Q: The target is a peptide ABC transporter substrate-binding protein from Cyanophyceae.

Target sequence: MSQPDPSSIHLRHSAFLPAAKNPQPTEPAAESRELVQLMVIGSAQGIESTIQNLHLRGFAHINEWSLIMPHSSGKLMRVLTRWVQQQP

Starting nanobody sequence: QVQLQESGGGLVQAGGSLRLSCAASGSLSDSIPAGWYRQAPGKQREFVAISHIIIISYAGSVKGRFTISRDNAKNTVYLQMNSLEPEDTAVYYCNVYKGRQQYWGQGTQVTVSA

Co-folded model of the target and the binder:
């Protein structure tokens, strides 16, 4: 079952997709970059649905997220890590 | 492949402290999530703590008493356990998420006497 490209635009242009070639979180370009982590917290199904939706919108590829892990709320989480340009 | 070895378990009186260590055979970096779980006799394995870069989470039953930390230069993950209670008696396991897989240690016994 194939799905059409939902749009000709990949919102993953933040896209330059530095996550696929992203420096390790310890990358030393410190003064101009900051590490940001995004958590999706919920049931396994809810997390997967959300990550698939974000993928379809071009935000991040599915495999850029961590494996599923426990969260202190008693729910599950998956985590996306990014180095972002630090601009005021 | 990552091999994990826990140590530091033992017998301690309630109110006491222990520090568990988990030595990894491979290189650990902050990007590799690492954590601790425990299993008491007759119970399911339960989450204790996990560390992933700036994200640190604890089970509600240990929050404020236990602290996860790591020394990546030594490829070691720690669990500082303070104010121990008999309910903390369990086999404690560390794990890491590396290469899209989970790796587990053999476990270390912690016994807290009243």

A: All structures and binding outcomes here are computational predictions, not experimental measurements.

Q: With residues numbered sequentially along each chain, what does Ser31Tyr+Ile50Asn do to the nanobody?

A: It makes binding far less likely, by the model. In the parent sequence, Ser31 in CDR1 has no steady target contact, while Ile50 in CDR2 rests against target Met69. The variant cannot be placed reliably on the target. A polar asparagine may be a poor partner for methionine, but the effects of the two edits cannot be separated.

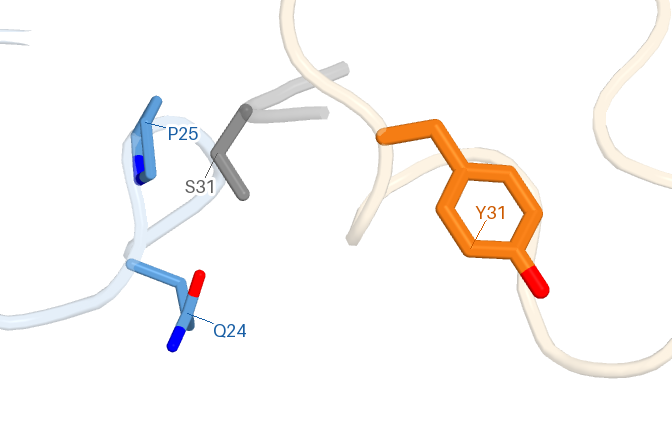
Binder Ser31Tyr is laid onto the parent's pose near target Gln24 and Pro25, with the old side chain gray, the new one orange and the target blue. Dashes in these pictures mark polar contacts in a single prediction; the text follows the consensus of the predictions, so the two can differ.

Q: What about Ile50Val alone?

A: This variant is also far less likely to bind, by the model, and has no dependable pose. Valine keeps the hydrophobic, branched character of isoleucine but is one carbon smaller, which suggests that the contact with target Met69 needs enough reach.

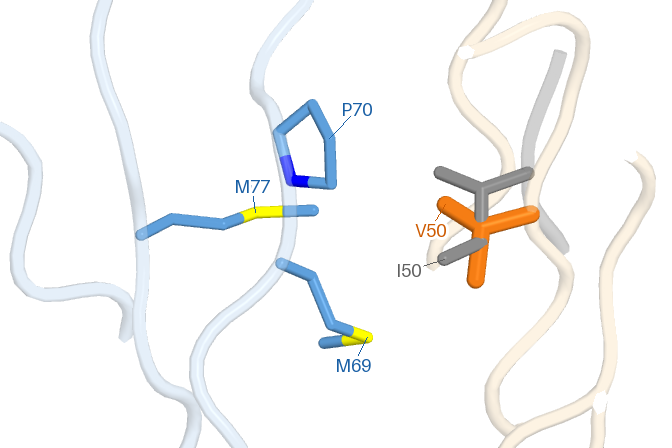
Binder Ile50Val is shown with target Met69, Pro70 and Met77.

Q: And Ile50Leu?

A: By the model, it is more likely to bind, and it becomes the parent sequence. Leucine keeps the contact with target Met69, and binder Tyr58 gains a backbone hydrogen bond to target Ser72. Leucine is the same size as isoleucine but branches farther from the backbone, so the benefit probably comes from shape.

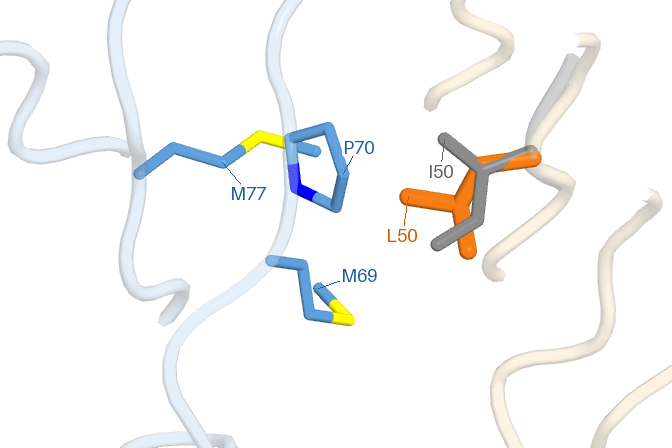
Binder Ile50Leu appears beside target Met69, Pro70 and Met77.

Q: How does Tyr97Arg in CDR3 fare?

A: The model finds it less likely to bind, so tyrosine stays. Both side chains lie against target Leu67 and Met69, and arginine adds a hydrogen bond to the backbone of target Ile68. An aromatic ring may cover this hydrophobic patch better than a flexible, charged chain, even one with an extra bond.

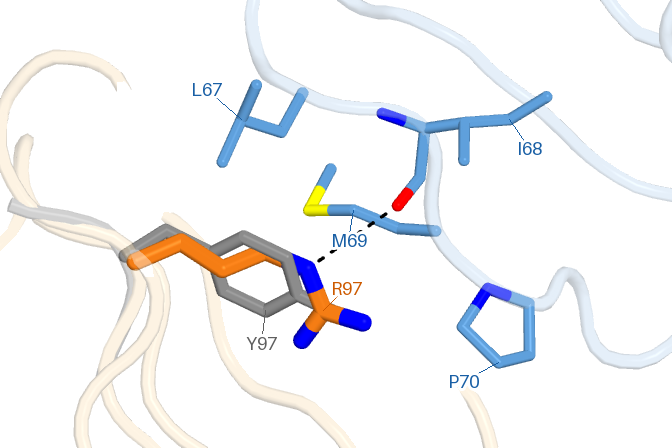
Binder Tyr97Arg is shown with target Leu67, Ile68, Met69 and Pro70, the old binder laid onto the new pose.

Q: What happens with Ile54Val in CDR2?

A: Binding becomes much less likely, by the model, and the edit is dropped. The backbone hydrogen bond to target Gln37 survives, but the side chain no longer nestles against that residue. Valine seems too short to reach the target surface from here.

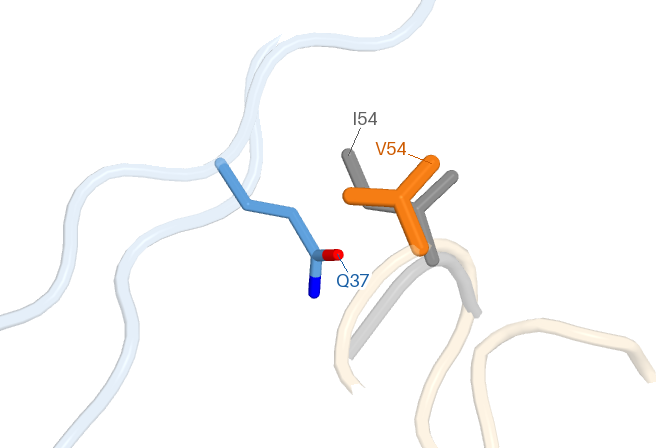
Binder Ile54Val is drawn with target Gln37.

Q: What does Ile53Leu+Arg100Gly do?

A: The pair is far less likely to bind, by the model, and is not kept. In the parent sequence, Ile53 in CDR2 touches target Leu35, Gln37 and Thr81. Binder Arg100 in CDR3 lies along target Leu67 and hydrogen-bonds to the backbone of target Trp65, though it sits near the like charge of target Arg78. The variant has no reliable pose. Glycine removes a whole side chain and may loosen the loop, but this variant alone cannot assign the blame.

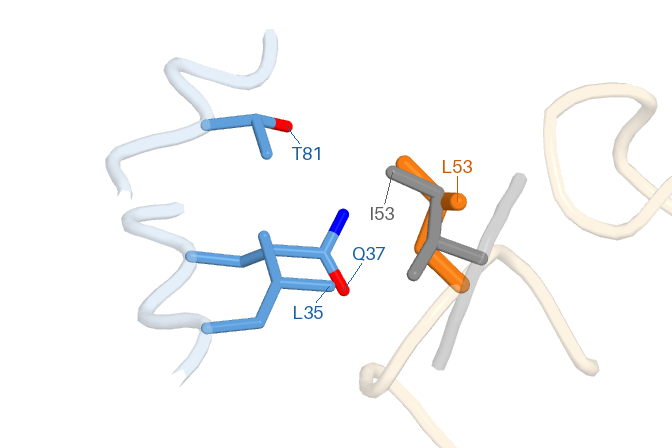
Binder Ile53Leu is shown with target Leu35, Gln37 and Thr81.

Q: How about Ile55Gln?

A: The model rates it much less likely to bind and finds no convincing placement for it. Binder Ile55 in CDR2, which stays, sits among target Gln37, Met39, Met77 and Val79. That site is largely hydrophobic, so a glutamine amide would probably give up water without finding enough polar partners in return.

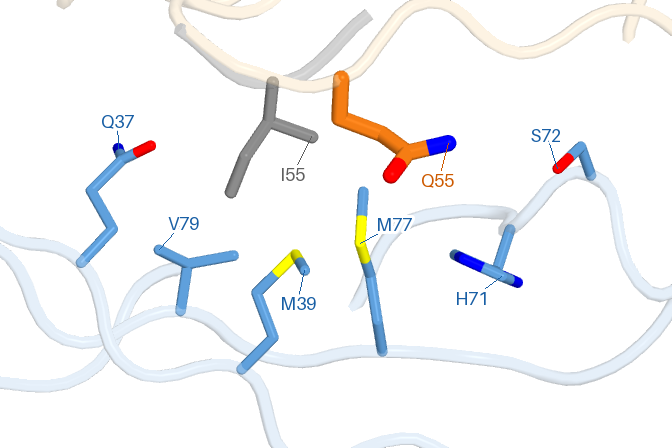
Binder Ile55Gln appears among target Gln37, Met39, His71, Ser72, Met77 and Val79.

Q: What comes of Ile54Leu+Ser57Gln, both in CDR2?

A: This variant is more likely to bind, by the model, and both edits join Leu50 in the parent sequence. Binder Leu54 keeps the backbone hydrogen bond and side-chain contact with target Gln37. Where binder Ser57 simply touches target His71 and Ser72, Gln57 hydrogen-bonds to both, including the Ser72 backbone, and still leans on His71. Its greater reach may help, though neither edit can take the credit alone.

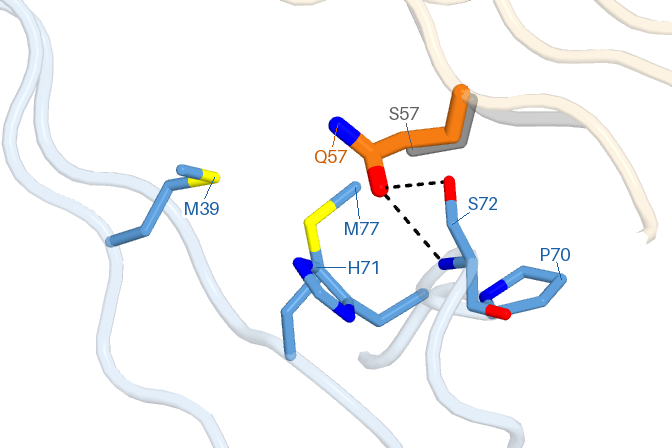
Binder Ser57Gln is shown with target Met39, Pro70, His71, Ser72 and Met77.

Q: And His52Trp+Arg100Gln?

A: By the model, binding is far less likely, so neither edit is kept. Binder His52 in CDR2 makes a backbone hydrogen bond to target Gln37 and touches target Val79. Tryptophan contacts target Ser66, Met69 and Val79 but loses that bond. Binder Gln100 only grazes target Leu67 and lacks arginine's bond to target Trp65, while framework Tyr37 of the binder loses contact with target Pro70. The bulky ring, the loss of arginine or both could be responsible.

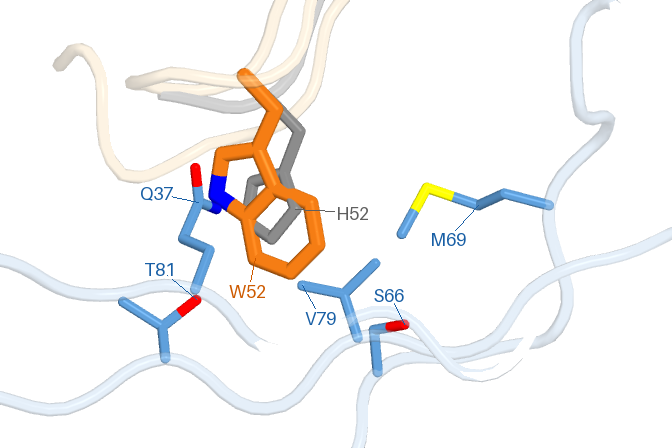
Binder His52Trp is drawn with target Gln37, Ser66, Met69, Val79 and Thr81.

Q: What is the effect of Ser29Thr in CDR1?

A: The variant is about as likely to bind as the parent sequence, by the model, and is not carried forward. Neither residue has a steady target contact. Binder Gln57 gains some packing against target Ser72, with no evident benefit.

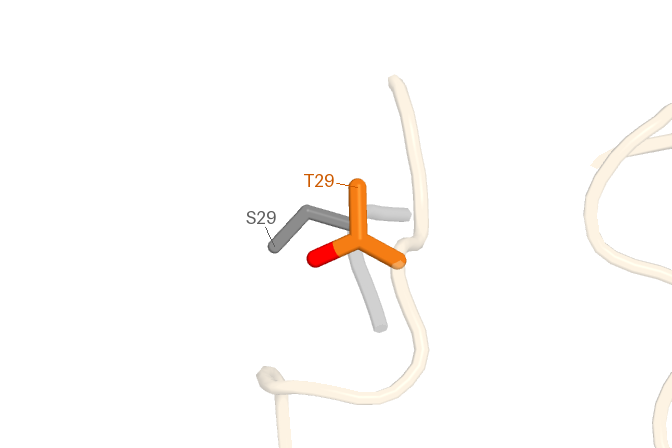
Binder Ser29Thr is shown with no target residue close enough to draw.

Q: How does Leu50Phe compare?

A: It is less likely to bind, by the model, so leucine remains. Phenylalanine reaches target Met77 as well as Met69, but the pose shifts. Binder Ile55 loses its own contact with Met77, and binder Tyr58 loses its backbone bond to target Ser72. The larger ring appears to gain its contact at the expense of its neighbours.

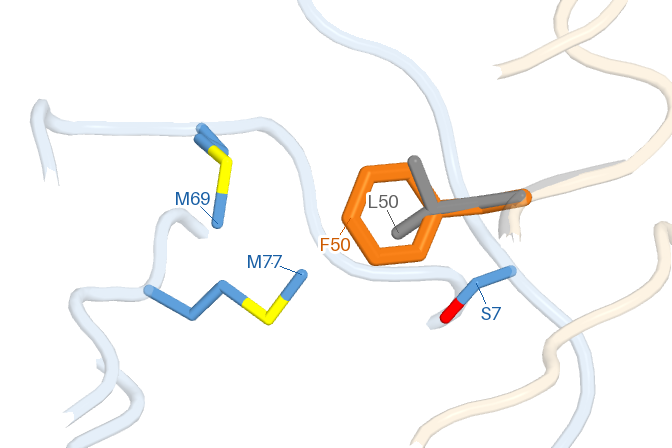
Binder Leu50Phe appears with target Ser7, Met69 and Met77, the old binder laid onto the new pose.

Q: What about Gln57Lys?

A: The model makes this variant far less likely to bind, and glutamine stays. Glutamine fits against target His71 and Ser72, whereas lysine yields no trustworthy pose. A positive charge may be poorly tolerated in that spot, although there are no new contacts to confirm it.

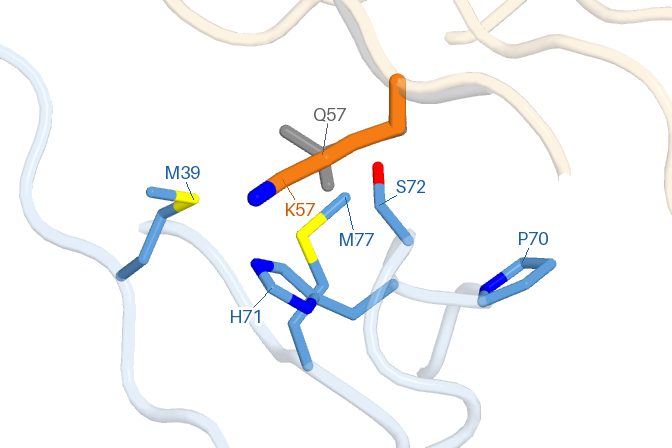
Binder Gln57Lys is laid onto the parent's pose beside target Met39, Pro70, His71, Ser72 and Met77.

Q: What does Leu50Lys+Tyr97Leu give?

A: It gives a variant much less likely to bind, by the model, with no settled pose, so the parent sequence stands. Binder Leu50 and Tyr97 both contact target Met69, and Tyr97 also covers target Leu67. Adding a charge and removing a ring could each disturb this hydrophobic patch, and their shares are unknown.

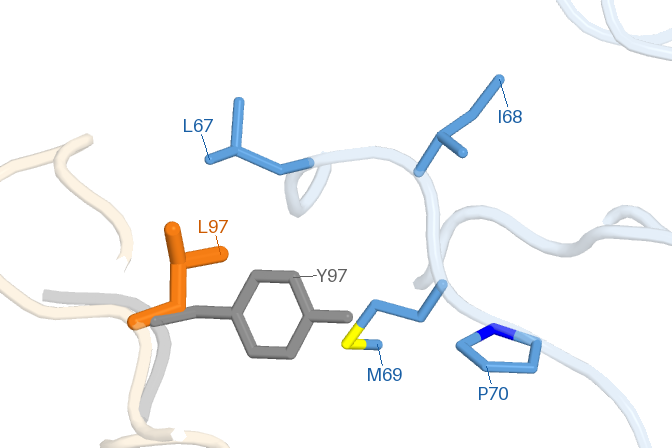
Binder Tyr97Leu is laid onto the parent's pose with target Leu67, Ile68, Met69 and Pro70.

Q: And Asp30Gly in CDR1?

A: The likelihood of binding is essentially unchanged, by the model, and aspartate is retained. Neither residue engages the target consistently, which probably explains why removing the charged side chain matters so little.

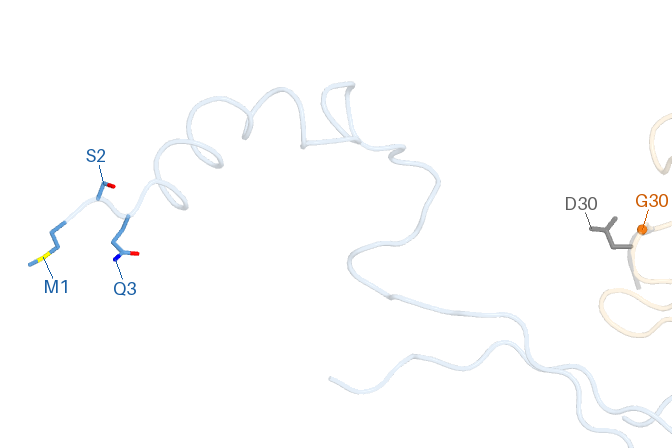
Binder Asp30Gly is shown near target Met1, Ser2 and Gln3.

Q: What does Ile53Leu do by itself?

A: It makes binding more likely, by the model, and enters the parent sequence. At this stage binder Ile53 touches only target Leu35 and Gln37. Leucine keeps both and reaches target Thr81, while binder Leu54 gains a contact with target Leu35, so the changed branching seems to fit this strand surface better. This points to Arg100Gly as the likelier problem in Ile53Leu+Arg100Gly, though the parent sequence differs between the two variants.

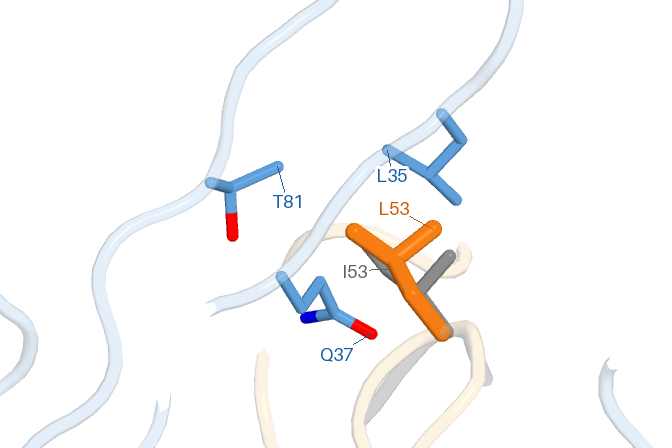
Binder Ile53Leu is drawn with target Leu35, Gln37 and Thr81, the old binder laid onto the new pose.

Q: How does Gln57Leu fare?

A: By the model, it is about equally likely to bind, so glutamine is kept. Binder Gln57 now hydrogen-bonds to target His71 and Ser72 and rests against both, as well as target Met77. Leucine touches His71 and Met77 without those bonds, and binder Ile55 loses its Met77 contact. Hydrophobic packing can apparently stand in for hydrogen bonding here.

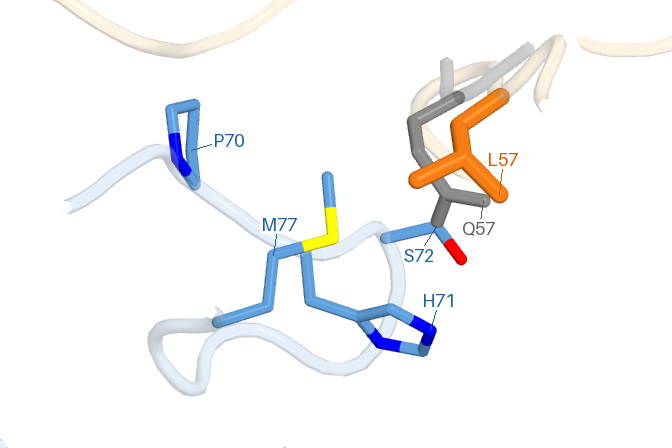
Binder Gln57Leu appears with target Pro70, His71, Ser72 and Met77.

Q: Which design is best overall?

A: It is the one carrying Ile50Leu+Ile53Leu+Ile54Leu+Ser57Gln, all in CDR2. By the model, it is far more likely to bind than the starting nanobody, and its interface is predicted with confidence.

Final sequence: QVQLQESGGGLVQAGGSLRLSCAASGSLSDSIPAGWYRQAPGKQREFVALSHLLIIQYAGSVKGRFTISRDNAKNTVYLQMNSLEPEDTAVYYCNVYKGRQQYWGQGTQVTVSA

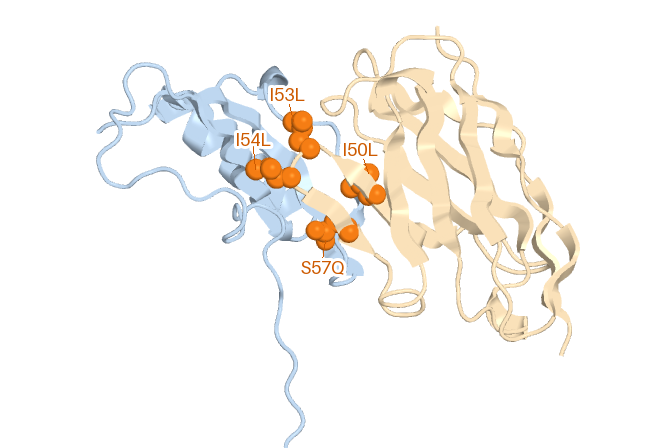
The whole final complex is shown with the target pale blue, the binder pale orange and the side chains that differ from the start as orange spheres.

Q: What does this target want from a binder?

A: The predictions favor well-fitted hydrophobic side chains against the target's strands, mostly from CDR2. At binder position 50, leucine suits target Met69 better than isoleucine, the smaller valine or the larger phenylalanine. Binder Leu53 covers target Leu35, Gln37 and Thr81, position 54 takes leucine or isoleucine, and Ile55 sits against target Met39, Met77 and Val79. Binder His52 and Leu54 add backbone hydrogen bonds to target Gln37. Binder position 57, beside target His71, accepts an uncharged glutamine or leucine.

In CDR3, the predictions favor aromatic Tyr97 over target Leu67 and Met69, and probably Arg100, although the evidence there comes only from paired edits. Binder Pro33 touches target Met69, and binder Tyr37 and Phe47 touch target Pro70, but no variant tests them. The edits at binder positions 29 and 30 make little difference.

The predictions argue against valine at binder positions 50 and 54, a bulky ring at 50, a polar amide at 55, and a positive charge at 57 or 97.